A tyrosine sits beside a patch of hydrophobic side chains on the helices of 14-3-3 protein eta, an adaptor that holds phosphorylated partners in a long groove. The starting nanobody laid its CDR2 loop against this tyrosine and reached into the groove with CDR3.

Target sequence: MGDREQLLQRARLAEQAERYDDMASAMKAVTELNEPLSNEDRNLLSVAYKNVVGARRSSWRVISSIEQKTMADGNEKKLEKVKAYREKIEKELETVCNDVLSLLDKFLIKNCNDFQYESKVFYLKMKGDYYRYLAEVASGEKKNSVVEASEAAYKEAFEISKEQMQPTHPIRLGLALNFSVFYYEIQNAPEQACLLAKQAFDDAIAELDTLNEDSYKDSTLIMQLLRDNLTLWTSDQQDEEAGEGN

Starting nanobody: QVQLVETGGGLVQTGGSLRLSCKASGRTSRIYEEGWFRQAPGKERDFVAKIEKLLGKKTYADSVKGRFTISRDNASNMVYLLMNNLKPEDTAVYYCAAGVVTLEFGDPVDELEYWGQGTQVTVSS

Folding the sequences together gives this model.
Amino acid sequence: MGDREQLLQRARLAEQAERYDDMASAMKAVTELNEPLSNEDRNLLSVAYKNVVGARRSSWRVISSIEQKTMADGNEKKLEKVKAYREKIEKELETVCNDVLSLLDKFLIKNCNDFQYESKVFYLKMKGDYYRYLAEVASGEKKNSVVEASEAAYKEAFEISKEQMQPTHPIRLGLALNFSVFYYEIQNAPEQACLLAKQAFDDAIAELDTLNEDSYKDSTLIMQLLRDNLTLWTSDQQDEEAGEGN
Amino acid sequence: QVQLVETGGGLVQTGGSLRLSCKASGRTSRIYEEGWFRQAPGKERDFVAKIEKLLGKKTYADSVKGRFTISRDNASNMVYLLMNNLKPEDTAVYYCAAGVVTLEFGDPVDELEYWGQGTQVTVSS
Repeated sequence: MGDREQLLQRARLAEQAERYDDMASAMKAVTELNEPLSNEDRNLLSVAYKNVVGARRSSWRVISSIEQKTMADGNEKKLEKVKAYREKIEKELETVCNDVLSLLDKFLIKNCNDFQYESKVFYLKMKGDYYRYLAEVASGEKKNSVVEASEAAYKEAFEISKEQMQPTHPIRLGLALNFSVFYYEIQNAPEQACLLAKQAFDDAIAELDTLNEDSYKDSTLIMQLLRDNLTLWTSDQQDEEAGEGN
Repeated sequence: QVQLVETGGGLVQTGGSLRLSCKASGRTSRIYEEGWFRQAPGKERDFVAKIEKLLGKKTYADSVKGRFTISRDNASNMVYLLMNNLKPEDTAVYYCAAGVVTLEFGDPVDELEYWGQGTQVTVSS
């Protein structure tokens, strides 16, 4: 069994064991071999890092909520400890995001040719996603920089997806979903978010005959999510209904 | 989270009909599909039918095509299985199931399966 296959087997075992740091380390090593990833391997990489960064994003939101409450209570001694812990989580999150962005720039996007438009859209979407995660925790000029990078990656992916992919393709739909979330949550542009989500949903509805059995579930699931977000965001123009319980 | 309750089972003669109902309650907004499965004594649970929530696409096991009809009432969160021309081999415990997607921060994270407790259907010859 070659080194690449051993790393892939390790990644699959780590996933089953819910050890996502190990999974990400294995898929990082696979990517650094500088060989094209199959669709399956690409998904393993994405799942691994989504879970690793997701844990940090979740922790950051909890500690940020505690920080706001601590400020309201006026407990300055506790506030300093809460801020220090939030900063620790932020550094971990930044390290994960920068690892992914480096893999994308050095190996994955760099090695896509003009005919590999599906992979290129997937990786550019991923670049937009991980810059978006950096933007969630950044402030000042650093935030402006990562917001700009996120939008640029999403826009490039979006343009390619509209030119080269059917509106029902799950990668095109998933890109539209995440790009619309970028407008809503990062840019505070609910009208642009709703317009993008609605157009993506309507375009897919218009070409339902392009759905195939292999992607039917993924595509219809993402279409439902686009519609659900659109519904939520139009009601949020007056009230906030979809929040985590605290 | 999501709770599913089946009703409508019972004893029926060969050639007869039954209508099973499944009511979903709780956090139903992320249900993307619902379906029916059945388990005969000593056998594994078998797929019967499913209905996709967004577009209403229906899928049936070959053994029930033309005899069973699945439908969904979105307003009431009810899913139905109309079983016509029943045969002794349709005798089983019938389970309602729902597929649910969990979002975290706008991204899909997990798919979860929820199951009802089952309702007995017995087809006598």

All structures and binding effects here were computed, not measured, and may be mistaken. Numbering runs sequentially along each chain, not by an antibody scheme. Each step made swaps in the reference, the best binder so far.

## Step 1: Lys57Ser and Asp107Thr

The binder's Lys57 (CDR2) rested on that tyrosine, Tyr216, while its Asp107 (CDR3) formed salt bridges with target Arg57 and Arg132. Carrying Lys57Ser and Asp107Thr, the binder was predicted to interact far more weakly than the reference. It could not be placed reliably. Losing a negative charge beside the arginines may have hurt, though neither swap was tested alone.

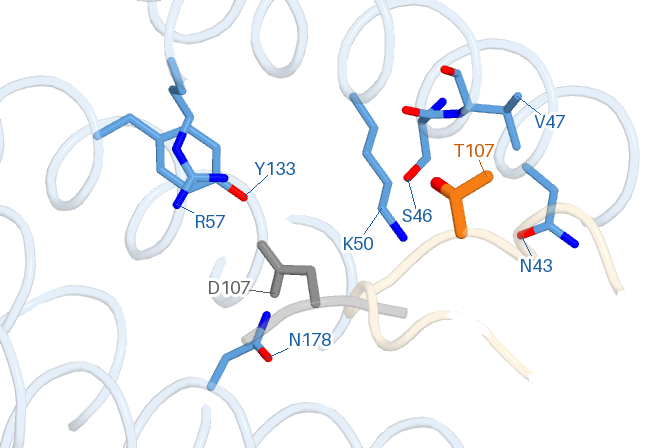
Asp107Thr laid onto the earlier pose near target Lys50, Arg57 and Tyr133, with the old side chain gray, the new one orange and target residues blue. Throughout, dashed lines are the polar contacts of just the one model drawn; a bond that most other predictions lack is treated as absent in the text.

## Step 2: Ser29Leu and Asp110Leu

The binder's Ser29 (CDR1) grazed target Gln224 and Asp228, and its Asp110 (CDR3) had no lasting partner. Swapping both for leucine was expected to strengthen the complex, and this became the reference.

Leu29 settled against target Asp228, Thr231 and Leu232, and Leu110 against target Lys217. The hydrogen bond from binder Tyr32 moved from target Lys217 to Thr220. The leucines probably helped by burying more surface.

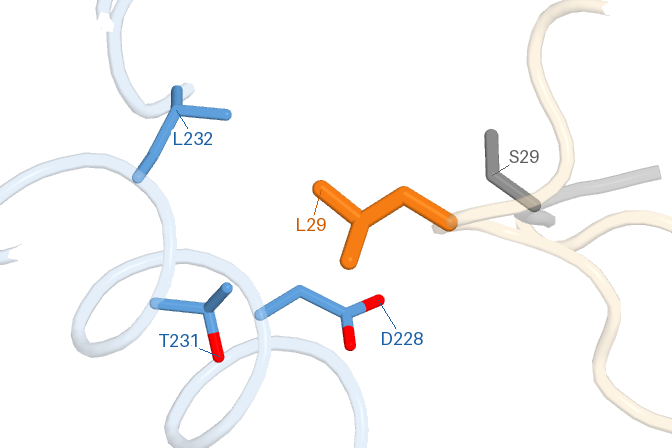
Ser29Leu beside target Asp228, Thr231 and Leu232.

## Step 3: Leu103Lys and Gly106Thr

In CDR3, Leu103 lay against target Leu225, Glu244 and Gly245, while Gly106 brushed target Asn246. With Leu103Lys and Gly106Thr, the variant was modelled as a weaker binder than the reference.

The pose shifted. Thr106 met target Asn178 and Val181, but Lys103 hardly reached target Leu225, and binder Val101 left target Leu221. A charged side chain may have been a poor match for those leucines.

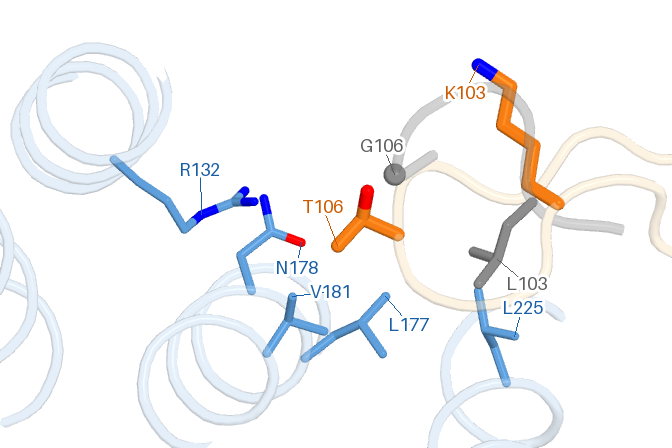
Gly106Thr and Leu103Lys near target Asn178, Val181 and Leu225, with the old binder laid onto the new pose.

## Step 4: Leu29Phe and Lys57Arg

Binder Leu29 covered target Asp228, Thr231 and Leu232, and binder Lys57 leaned on target Tyr216. Versus the reference, the variant with Leu29Phe and Lys57Arg was predicted to bind about equally well, and it was not kept.

Arg57 held on to Tyr216 and added a salt bridge to target Glu213, while Phe29 retained only Asp228. A gain and a loss may have cancelled, or neither mattered much.

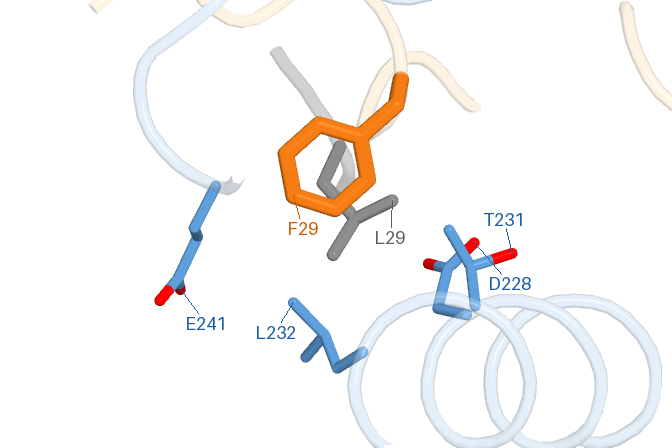
Leu29Phe beside target Asp228, Thr231 and Leu232.

## Step 5: Glu34Met and Glu113Ala

Neither Glu34 (CDR1) nor Glu113 (CDR3) touched the target consistently. With Glu34Met and Glu113Ala, affinity was estimated to be far lower than that of the reference.

The binder took a different pose, with Ala113 skimming target Arg61 and Met34 still lacking a partner. The contacts did not explain the loss; the glutamates may have supported loop shape or charge balance.

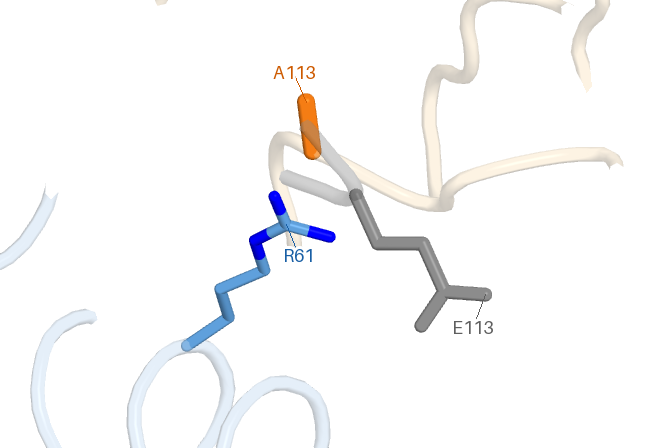
Glu113Ala near target Arg61, with the old binder laid onto the new pose.

## Step 6: Leu29Tyr and Phe105Leu

Binder Leu29 sat on the target's Thr231 patch, and Phe105 (CDR3) lay along target Lys50, Asn51 and Gly54. According to the model, Leu29Tyr with Phe105Leu likely diminished binding.

Leu105 contacted target Gly54, Arg57, Ser58 and Arg61, with a backbone hydrogen bond to Arg57. However, Tyr29 found no stable contact, and binder Leu54 lost target Gln224 and Arg227. Those losses may have outweighed the new CDR3 contacts.

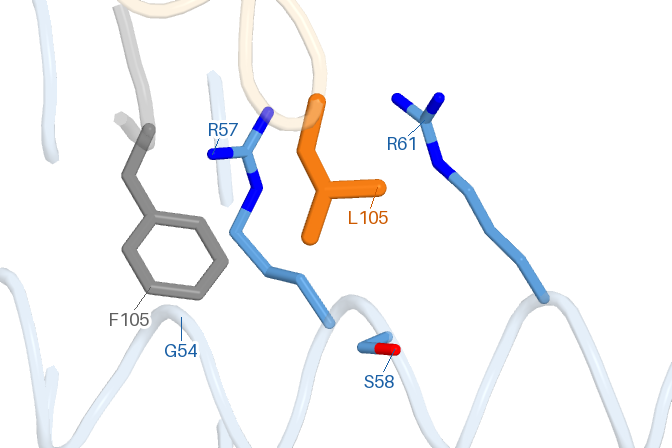
Phe105Leu near target Gly54, Arg57, Ser58 and Arg61, with the old binder laid onto the new pose.

## Step 7: Glu34Met and Lys53Arg

Binder Glu34 had no regular partner, and Lys53 (CDR2) only brushed target Gln224 and Arg227. Carrying Glu34Met and Lys53Arg, the binder formed a far weaker predicted interaction than the reference.

In a different pose, Arg53 hydrogen-bonded to target Asn229 and touched Leu232. Both variants containing Glu34Met had now changed pose and fared badly, which cast suspicion on that swap without isolating it.

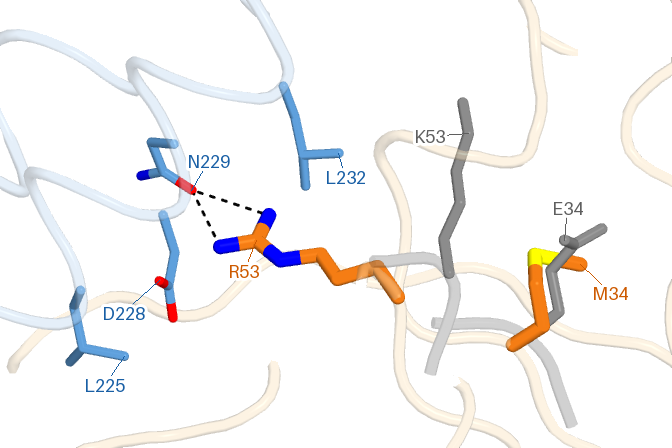
Lys53Arg and Glu34Met with target Asn229 and Leu232, the old binder laid onto the new pose.

## Step 8: Arg30Gly and Glu104Arg

In the reference, Arg30 (CDR1) made only glancing contacts around target Gln224, Asp228 and Glu244, while Glu104 (CDR3) had no firm ones. Arg30Gly with Glu104Arg was expected to strengthen the complex, and both swaps were carried forward.

Gly30 merely grazed target Gln224 and Asp228, and Arg104 found no lasting partner, so contacts left the gain unexplained. Glycine may have let CDR1 settle more easily, or the charge reversal may have acted at a distance.

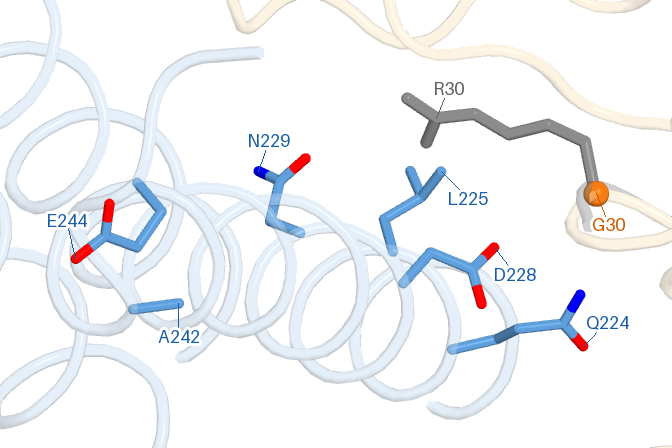
Arg30Gly near target Gln224, Asp228 and Glu244.

## Step 9: Ile31Tyr and Leu54Tyr

Ile31 (CDR1) made a backbone hydrogen bond to target Gln224. Leu54 (CDR2) nestled among target Phe201, Thr220, Met223, Gln224 and Arg227. With tyrosine at both positions, the variant was modelled as a far weaker binder than the new reference. No dependable pose emerged. Tyrosine may have been too bulky and polar for the leucine's niche, though Ile31Tyr could also have been responsible.

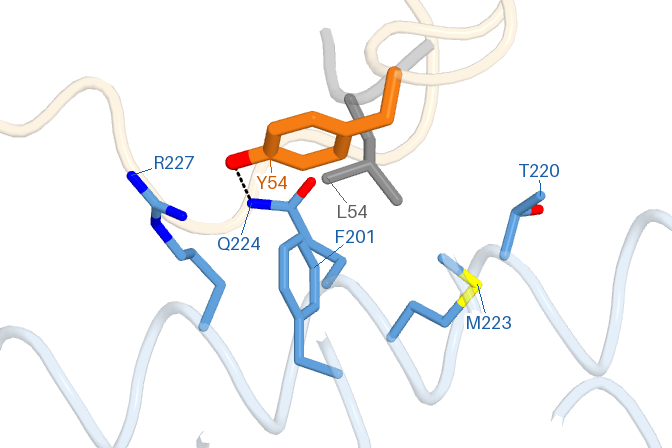
Leu54Tyr with target Phe201, Thr220, Met223, Gln224 and Arg227.

## Step 10: Leu29Ser and Gly30Asn

In CDR1, Leu29 rested on target Asp228 and Thr231, while Gly30 skimmed the same helix. Versus the reference, the variant with Leu29Ser and Gly30Asn was predicted to be the weaker binder.

Both new residues only brushed target Gln224 and Asp228, and the Thr231 contact disappeared. Like step 2, this suggested that serine was too short to cover the patch.

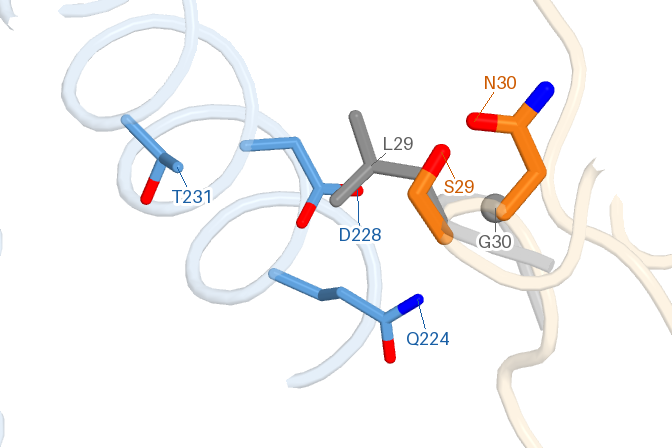
Leu29Ser and Gly30Asn beside target Gln224, Asp228 and Thr231.

## Step 11: Glu52Phe and Leu54Ser

In CDR2, Glu52 lay against target Tyr216 and hydrogen-bonded to it, while Leu54 filled the niche by target Phe201 and Met223. With Glu52Phe and Leu54Ser, estimated affinity fell far below that of the reference.

The binder's placement became uncertain. Phenylalanine could not supply the glutamate's hydrogen bond, and serine offered little hydrophobic surface, so either swap might have caused the drop.

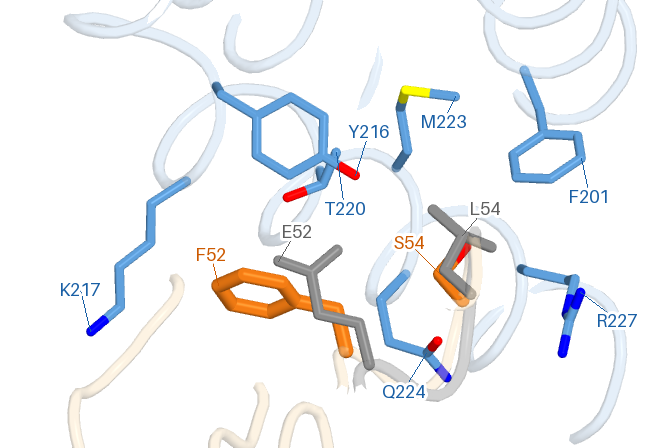
Leu54Ser and Glu52Phe with target Phe201, Tyr216 and Met223.

## Step 12: Leu29Phe and Tyr32Asn

Binder Leu29 contacted target Asp228 and Thr231. Tyr32 (CDR1) lay across target Thr220, Leu221 and Gln224, hydrogen-bonding to the threonine. By the model's account, Leu29Phe with Tyr32Asn likely diminished binding greatly.

Phe29 kept only Asp228, Asn32 kept only Leu221, and binder Glu52 no longer lay against target Tyr216. Since Leu29Phe had appeared tolerable in step 4, losing the tyrosine's ring and hydroxyl was the likelier cause.

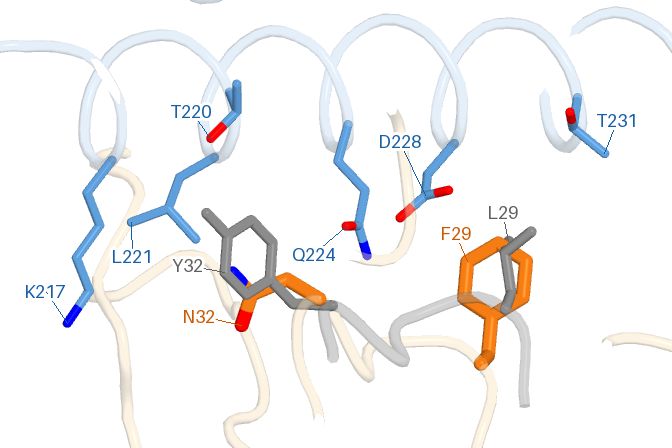
Tyr32Asn and Leu29Phe near target Thr220, Leu221, Gln224 and Asp228.

## Step 13: Leu55Tyr and Pro108Ile

Leu55 (CDR2) touched target Leu208 and Tyr216, and Pro108 (CDR3) sat on target Leu225. Carrying Leu55Tyr and Pro108Ile, the binder was computed to interact far more weakly than the reference.

Tyr55 retained only Leu208, and Ile108 just grazed target Arg57. Binder Asp107 gained a salt bridge to target Arg132, but CDR1 lost its hydrogen bonds to target Thr220 and Gln224. Extra bulk in CDR2, or losing proline's rigidity, may have unsettled the neighbouring loop.

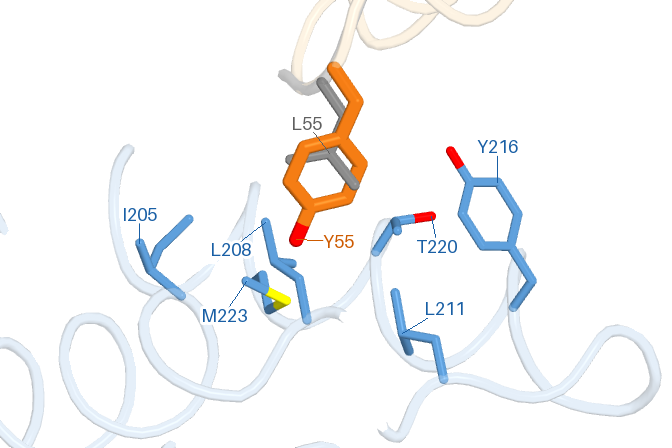
Leu55Tyr with target Ile205, Leu208, Leu211 and Tyr216.

## Step 14: Leu55Ile and Gly106Lys

Binder Leu55 lay against target Leu208 and Tyr216, and Gly106 (CDR3) lightly met target Asn178. Leu55Ile with Gly106Lys was expected to weaken the complex greatly.

Ile55 kept the leucine's partners and Lys106 reached target Val181 and Glu185, but binder Tyr32 lost target Thr220 and Gln224. As in step 3, a side chain at position 106 may have won local contacts at the expense of others.

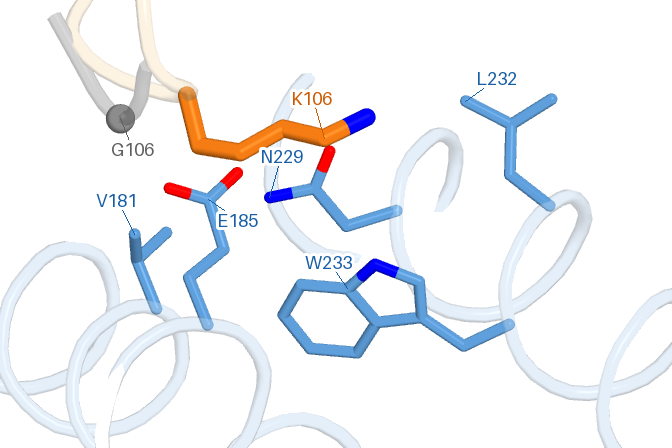
Gly106Lys near target Val181, Glu185 and Trp233.

## What the target wanted

The best design came from step 8. It carried Ser29Leu, Arg30Gly, Glu104Arg and Asp110Leu, had a confidently modelled interface, and was predicted to bind far better than the start.

Final nanobody: QVQLVETGGGLVQTGGSLRLSCKASGRTLGIYEEGWFRQAPGKERDFVAKIEKLLGKKTYADSVKGRFTISRDNASNMVYLLMNNLKPEDTAVYYCAAGVVTLRFGDPVLELEYWGQGTQVTVSS

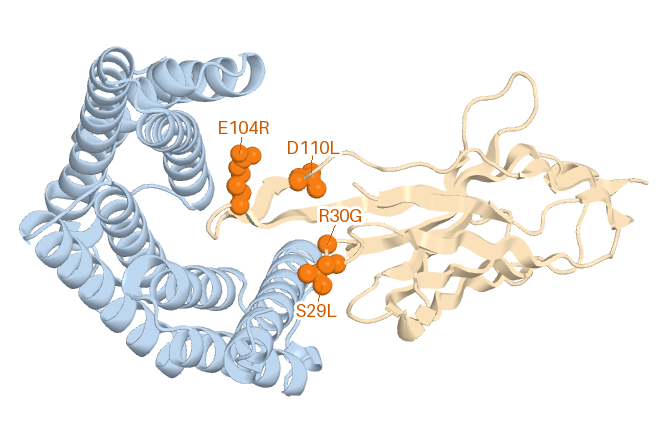
The final complex, with the target pale blue, the binder pale orange and the side chains that differ from the start as orange spheres.

The predictions favored hydrophobic contact along the target's helices, supported by hydrogen bonds. In CDR2, that meant Leu54 by target Phe201 and Met223, Leu55 by target Leu208, and Glu52 bonding to target Tyr216, with a long lysine or arginine at binder position 57. In CDR1, it meant aromatic Tyr32 bonding to target Thr220, Ile31's backbone bond to target Gln224, and Leu29 on target Thr231, followed by a glycine. In CDR3, nonpolar Val101, Leu103 and Pro108 covered the target's Leu221 and Leu225 patch.

Because swaps came in pairs, the warnings remained tentative. The predictions disfavored variants that put tyrosine or serine at binder position 54, shortened Tyr32, charged position 103, enlarged Gly106, or replaced Glu34, Asp107 or Pro108. New CDR3 contacts did not pay when the modelled hold on the target helix from Tyr216 to Thr231 loosened.